# Shaping a minibinder against a response regulator

The starting design is a 72-residue minibinder that lays two helices against a Tepidiphilus protein, a Fis family bacterial regulator with a response regulator receiver domain. Every structure here, and every gain, loss or tie, is a computational estimate rather than a measurement.

Target, possibly one domain of the full protein: MPRALLIDDEPDLRTLLTLALHRHGWQADAVGDCAGARRVLDDTATPYHLILTDLRLPDGNGLDLVRHARERRPLTPVVVLTAYGDIDTAVQAVKLGAHDFLTKPLRIERLAQLLEGFAQCPPDQDAPVDPAALRAALERNRWNQSRTARELGWTLAKLRYWMQRLGLTQ

Starting design: MSTKRERERAEEKLEMLESMIEEMIKDPASDEELAEARSMIIKFGKKSGDRKRMLELLDMLEEAIEVAEASR

The two are predicted to dock like this:
Amino acid sequence: MPRALLIDDEPDLRTLLTLALHRHGWQADAVGDCAGARRVLDDTATPYHLILTDLRLPDGNGLDLVRHARERRPLTPVVVLTAYGDIDTAVQAVKLGAHDFLTKPLRIERLAQLLEGFAQCPPDQDAPVDPAALRAALERNRWNQSRTARELGWTLAKLRYWMQRLGLTQ
Amino acid sequence: MSTKRERERAEEKLEMLESMIEEMIKDPASDEELAEARSMIIKFGKKSGDRKRMLELLDMLEEAIEVAEASR
Repeated sequence: MPRALLIDDEPDLRTLLTLALHRHGWQADAVGDCAGARRVLDDTATPYHLILTDLRLPDGNGLDLVRHARERRPLTPVVVLTAYGDIDTAVQAVKLGAHDFLTKPLRIERLAQLLEGFAQCPPDQDAPVDPAALRAALERNRWNQSRTARELGWTLAKLRYWMQRLGLTQ
Repeated sequence: MSTKRERERAEEKLEMLESMIEEMIKDPASDEELAEARSMIIKFGKKSGDRKRMLELLDMLEEAIEVAEASR
């Protein structure tokens, strides 16, 4: 059963999103601030298939949190929840490795589409990656990163992370 | 006396909840989901101060309840 981490300082929104996730067959953990989020992200015993985070949190900058999530859980897509007026900051988060962003108020059909796409992603950084298998995939695609990521069902960010971590260069 | 921001946030959640109720009409909800939705409609309706909107969503929820009952 896929699991999401919800990071948003509004308790009522966390409750509403948790219900939406449960209706779509997802489990949810929810935290209200950066400190709670960092504790959960650092505890690798709980794998996540998706991280949904607001960028405006009471105790810190959500962009730093996106960077932290990408470092600690490179296999886990991060999606930003943003108010309409915060779109420039959401674009910055995508440049830092967030997979996408969604505007508030969130339409449930948009969430459902997102969840369907991510239910098949590997959970967090504890998933094994075989260097020989990754190299073979890169060679099959003539070291084209976008094509290799598509073949593996990975984000481009995940592919680039494992290439760097495993020292795979052409 | 709620602030403008608090009313706006409650209105946003009512809009999200409306789309969830529309989904419940198409894909029947459990009794627990219906009860939770009712509780949230009342809570966000009070925070928004929009009684008309709250009653409209409760009316939509009755349709979702009928669908769930018919699916048994």

On binder helix 1, M16 sits among target L13, L16, L17, P105 and L106, while M20 lies against target L16, L19, A20, R23 and I108. From helix 2, E36 and M40 rest on target L19 and L16, respectively. Charges flank this hydrophobic patch. Binder R9 and K13 pair with target E10, and binder K43 and K47 with target D12. At the other end, binder E23, D27 and E33 form salt bridges with target R23.

Each round mutates the template, meaning the best design so far, and is compared with it. Mutations always refer to the binder.

## Round 1: M16R

M16R is predicted to diminish binding sharply. The methionine lies among target leucines and P105, whereas the arginine variant cannot be placed on the target with confidence. A likely reason is the cost of burying a charge among nonpolar side chains. The template stays.

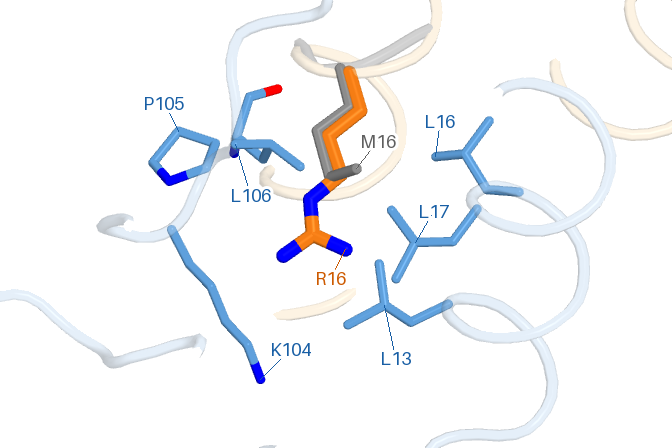
M16R laid onto the earlier pose, with the old side chain gray, the new one orange and target residues, including L13, L16, L17 and L106, blue. The close-ups each come from a single predicted structure, whose polar contacts are dashed; some don't hold up in repeat predictions, and the text doesn't count them.

## Round 2: L17K/F44Y/K47R

With L17K/F44Y/K47R, predicted affinity decreases greatly. Binder Y44 adds a hydrogen bond to target D12, but R47 fails to keep the lysine's salt bridge to that residue. Binder K17 only grazes target L16, where leucine packs. These losses may outweigh the gains, which include a salt bridge from binder E15 to target R107, but the mutations cannot be judged separately.

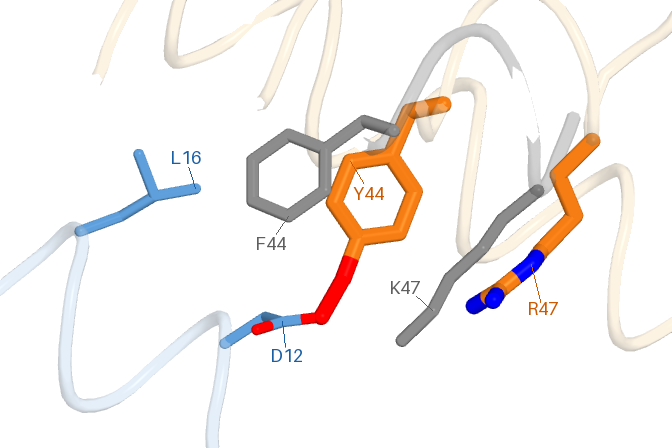
F44Y and K47R beside target D12 and L16.

## Round 3: E12R/K13Y/M16Q

E12R/K13Y/M16Q comes out far behind in the prediction. Binder R12 still rests on target P105, while Y13 trades the salt bridge to target E10 for a hydrogen bond. Of the methionine's partners, binder Q16 retains only target L16. Glutamine is close to methionine in size, but its polar amide probably suits this greasy surface poorly.

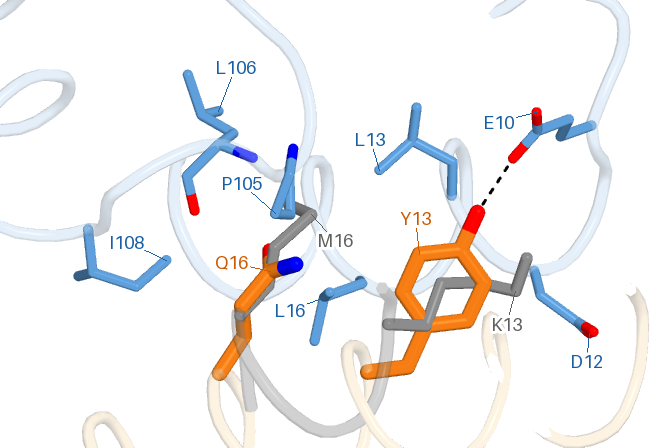
M16Q and K13Y with target residues including E10, D12, L13 and L16.

## Round 4: E15D

Predicted affinity decreases with E15D. Glutamate leans on target P105, while aspartate, one methylene shorter, hardly reaches it. The charge is unchanged, so lost reach or aspartate's lower helix propensity might be responsible, although so small a contact change settles little.

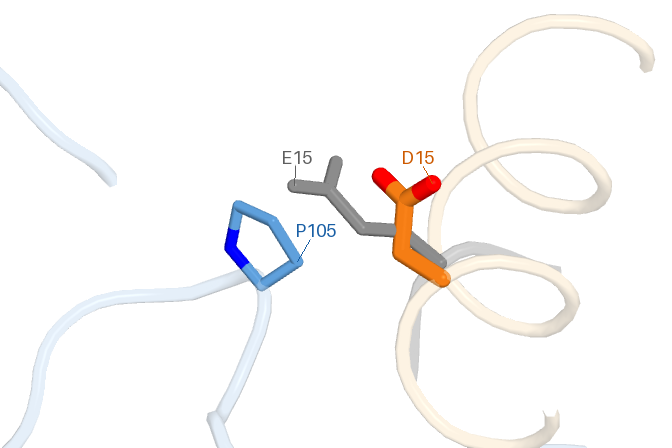
E15D next to target P105.

## Round 5: R9H/M16Y/E36F

R9H/M16Y/E36F is predicted to diminish binding substantially. Some new contacts look attractive: binder Y16 hydrogen-bonds to the backbone of target L106, and F36 spreads over target T15, L16 and L19. However, binder H9 replaces the salt bridge to target E10 with a hydrogen bond, position 16 leaves target L16, and binder M20 loses target R23 and I108. The bulky rings may be displacing neighboring packing.

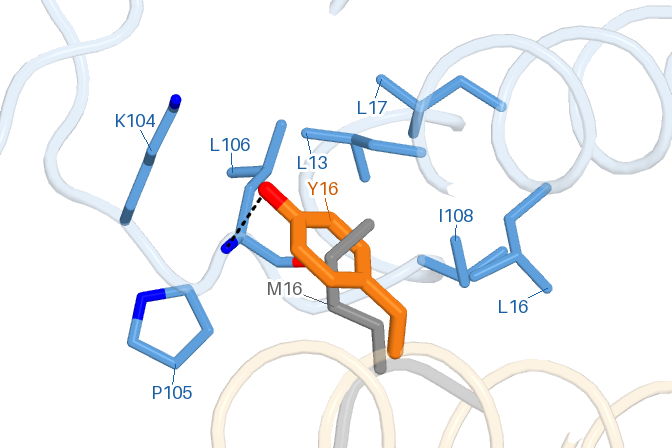
M16Y among target residues including L13, L17, P105 and L106.

## Round 6: K13E/M16P/K43L

The prediction puts K13E/M16P/K43L far behind. Binder E13 brings a negative charge close to target E10 and D12, and L43 touches D12 without the lysine's salt bridge. Binder P16 keeps only target L16 and L106, and proline, lacking a backbone NH, tends to disrupt a helix. Any of these could contribute.

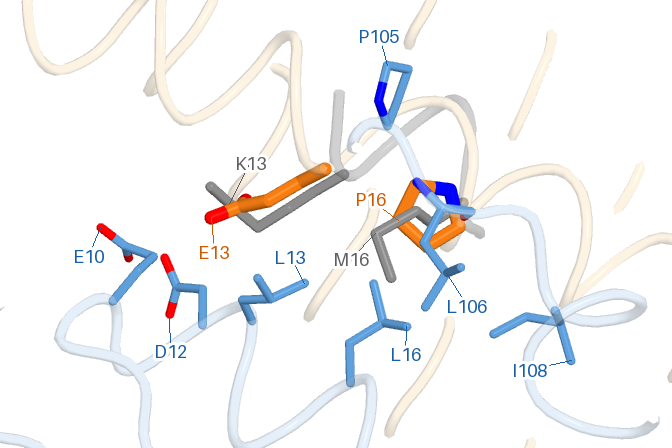
M16P and K13E with target residues including E10, D12, L16 and L106.

## Round 7: E15Q/D27E/F44Y

For E15Q/D27E/F44Y, predicted affinity decreases. Binder Q15 preserves the packing against target P105, and Y44 again hydrogen-bonds to target D12. In the binder's loop, E27 keeps its backbone hydrogen bond to target R23 but loses the salt bridge. That loss may matter, and it illustrates how conserving a charge need not conserve an ion pair.

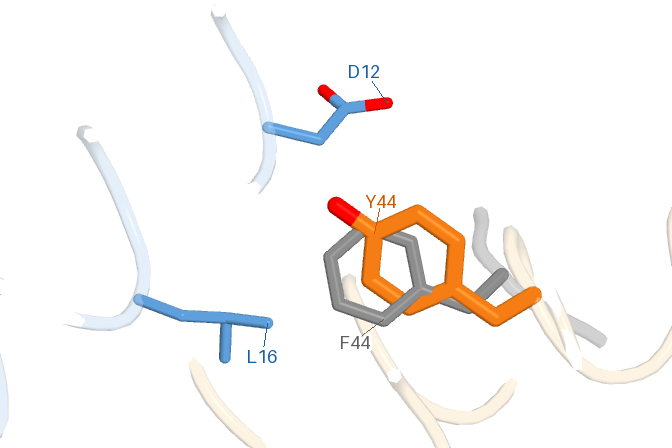
F44Y near target D12 and L16.

## Round 8: R9H/E33I/E36L

R9H/E33I/E36L is predicted to diminish binding severely. No reliable bound arrangement emerges, so the new contacts are unknown. In the template, binder R9 pairs with target E10 and binder E33 with target R23. Removing salt bridges at both ends of the site plausibly costs more than extra hydrophobic surface near target L19 can repay.

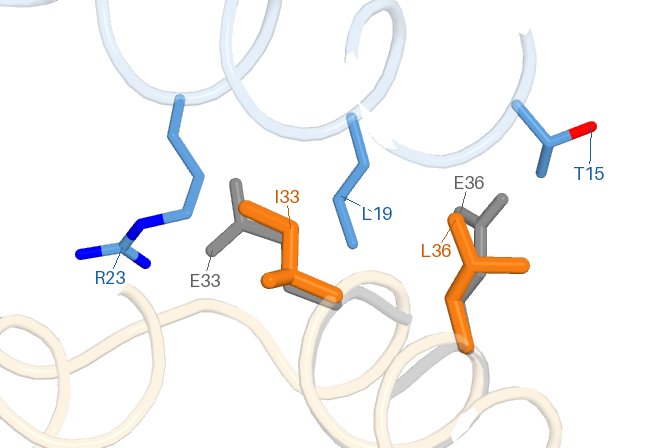
E36L and E33I laid onto the earlier pose, beside target T15, L19 and R23.

## Round 9: D27Y/E36V/M40I

D27Y/E36V/M40I comes out about level in the prediction. Binder Y27 keeps the backbone hydrogen bond to target R23 without the salt bridge, V36 brushes target T15 and L19, and I40 stays on target L16. Elsewhere, binder E15 gains a salt bridge to target R107 as binder K47 loses its own to target D12. Gains and losses may cancel, and the starting design remains the template.

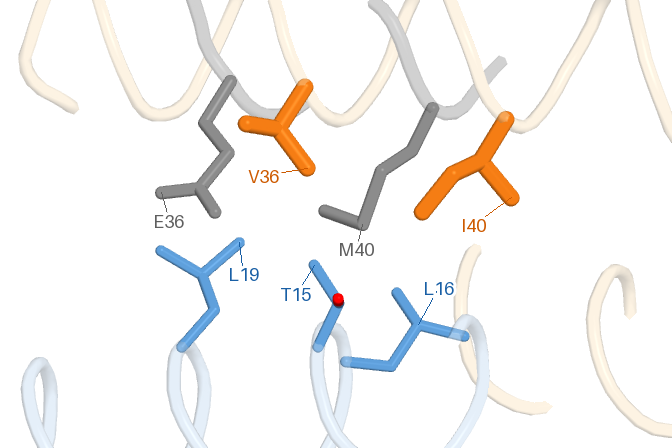
M40I and E36V facing target T15, L16 and L19.

## Round 10: E36V

On its own, E36V is predicted to boost binding. Both side chains contact target L19, but valine does so without holding a carboxylate beside a leucine, which is probably the better match. Binder M16 and E23 also gain contact with target I108, although other packing slips. The result suggests that the accompanying mutations in round 9 offset this benefit. E36V enters the template.

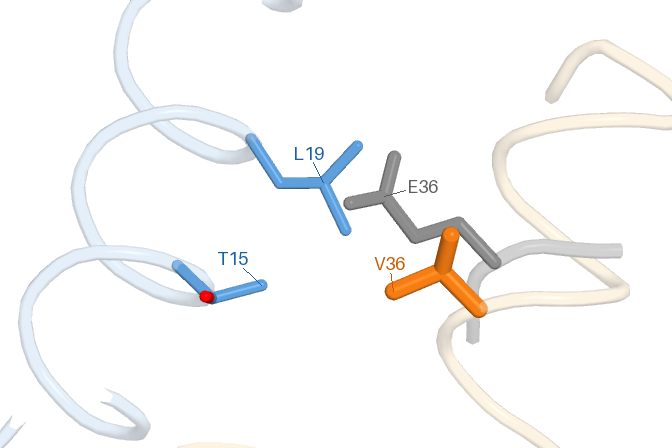
E36V with target T15 and L19.

## Round 11: K47P

K47P comes out behind in the prediction. In the current template this lysine only skims target D12, and proline makes no lasting target contact. Since little direct contact is lost, strain in helix 2 is a possible cause. Contacts also shift on helix 1, where binder K13 leaves target L13 and pairs with target D12.

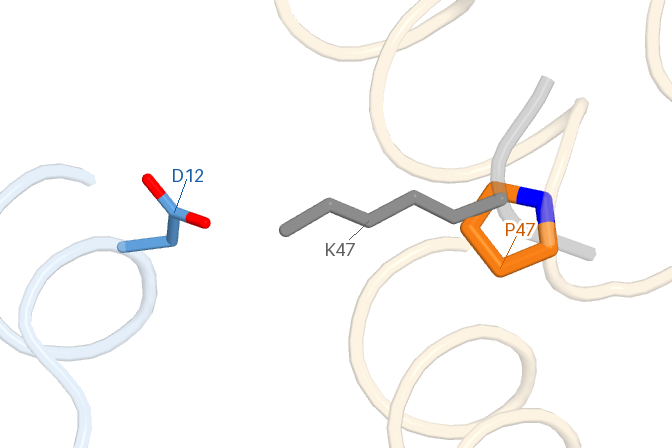
K47P near target D12.

## Round 12: M16F/M20I/F44L

Predicted affinity increases with M16F/M20I/F44L. In the template, binder M16 touches target L16, L17, L106 and I108. Phenylalanine keeps these and adds target L13, R107 and L111. Binder I20 holds target L19 and I108 but releases A20, and binder L44 stays against target D12.

Fuller packing by a nonpolar ring, free of the tyrosine hydroxyl of round 5, is an appealing explanation, although no variant isolates M16F. All three mutations join E36V in the template.

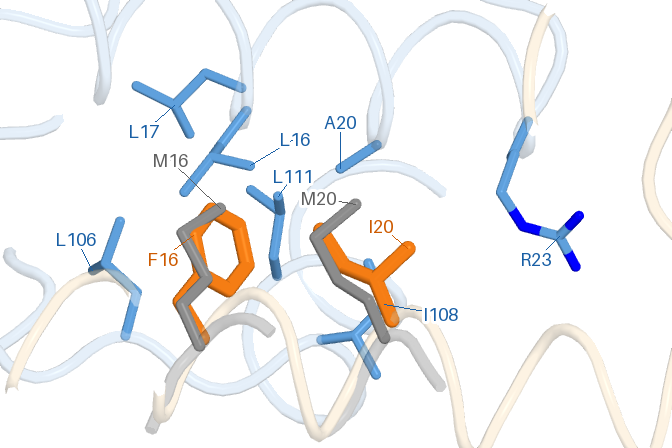
M16F and M20I among target residues including L16, L17, A20, I108 and L111.

## Round 13: F16E/I20V/M24D

F16E/I20V/M24D lands far behind in the prediction, and the variant has no dependable placement on the target. Acids replace binder F16, in the hydrophobic patch, and binder M24, which lies on target L19 and R23, while valine shrinks position 20. Together they probably strip away much of the binder's nonpolar face.

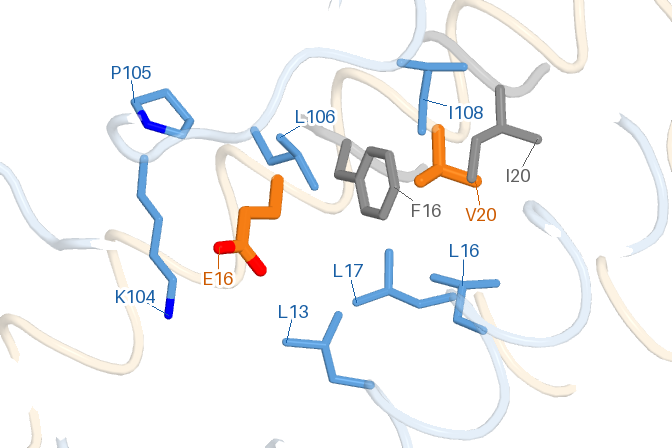
F16E and I20V with target residues including L13, L16, L17, L106 and I108.

## Round 14: E15G

E15G leaves predicted affinity essentially unchanged, and the template stays. The packing against target P105 disappears, and glycine makes only a glancing contact with target R107. That packing therefore seems dispensable here. Since glycine is also a poor helix former, neither reach nor helix propensity readily explains round 4, whose result may be specific to aspartate or to the earlier template.

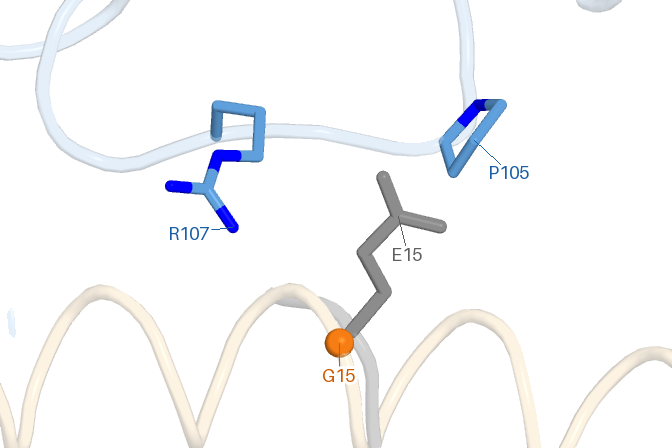
E15G beside target P105 and R107.

## Round 15: F16E

F16E alone is predicted to diminish binding greatly. Glutamate retains only target L13 and L106 from the ring's packing and comes near the like charge of target D8. Binder S19 also loses its hydrogen bond to the backbone of target I108. Because arginine fares badly here too, the main problem appears to be burying a charge of either sign.

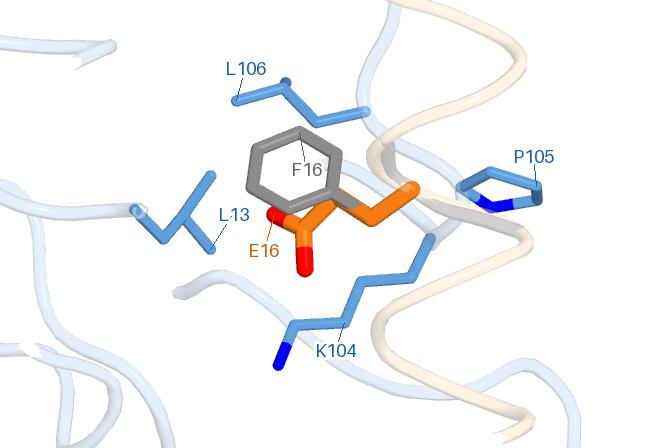
F16E with the old binder laid onto the new pose, near target L13, K104, P105 and L106.

## Round 16: M40Q

The prediction has M40Q roughly tied with the template, and it is not carried forward. Glutamine keeps the methionine's contacts with target T15 and L16 and drops the one with target D12. Position 40 seems to tolerate a polar amide, perhaps because it lies at the edge of the hydrophobic patch.

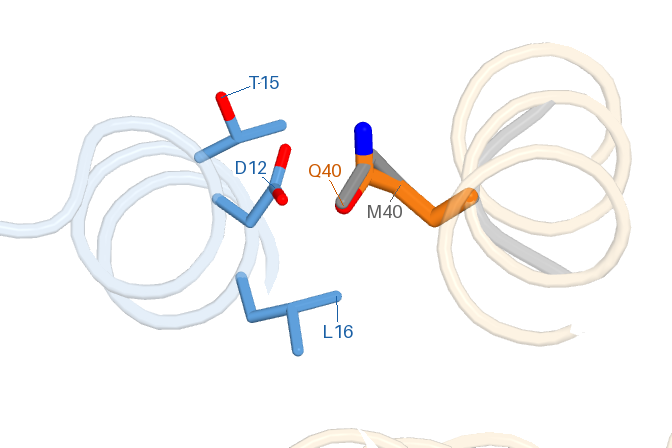
M40Q alongside target D12, T15 and L16.

## The resulting design and what the target wants

The best design is the round 12 template, carrying M16F/M20I/E36V/F44L. It comes out far ahead of the start in the prediction, with a confidently modelled interface.

Final design: MSTKRERERAEEKLEFLESIIEEMIKDPASDEELAVARSMIIKLGKKSGDRKRMLELLDMLEEAIEVAEASR

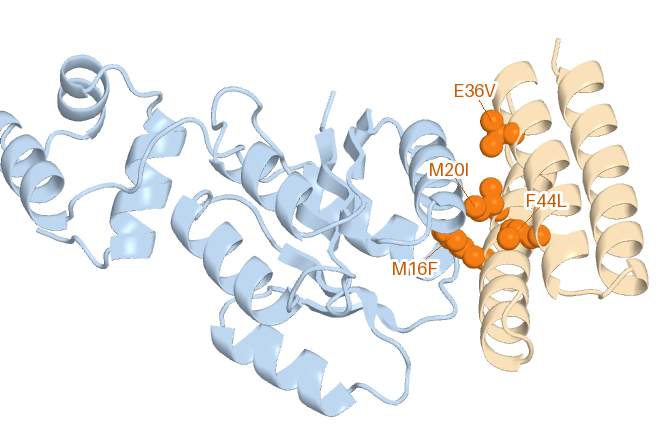
The whole final complex, with the target pale blue, the binder pale orange and the M16F/M20I/E36V/F44L side chains as orange spheres.

The predictions favor a nonpolar center built around binder position 16, where phenylalanine reaches target L13, L16, L17, L106, I108 and L111. Its advantage is seen together with isoleucine at 20 and leucine at 44. Valine at binder position 36, against target L19, is the one predicted gain traced to a single mutation.

Around that center, the predictions favor keeping complementary charges: binder K13, K43 and K47 toward target E10 and D12, and binder E23, D27 and E33 toward target R23. Their individual contributions remain unresolved. Binder S19 supplies a hydrogen bond to the backbone of target I108. Positions 15 and 40 are more forgiving, accepting glycine and glutamine respectively, although aspartate at 15 decreases predicted affinity.

Above all, the predictions argue against a charge at position 16. Glutamine, tyrosine and proline there also fall far behind, though only tested alongside other mutations. Prolines in the interface helices and acids facing target E10 and D12 are likewise disfavored, and an added hydrogen bond does not appear to make up for lost packing and salt bridges.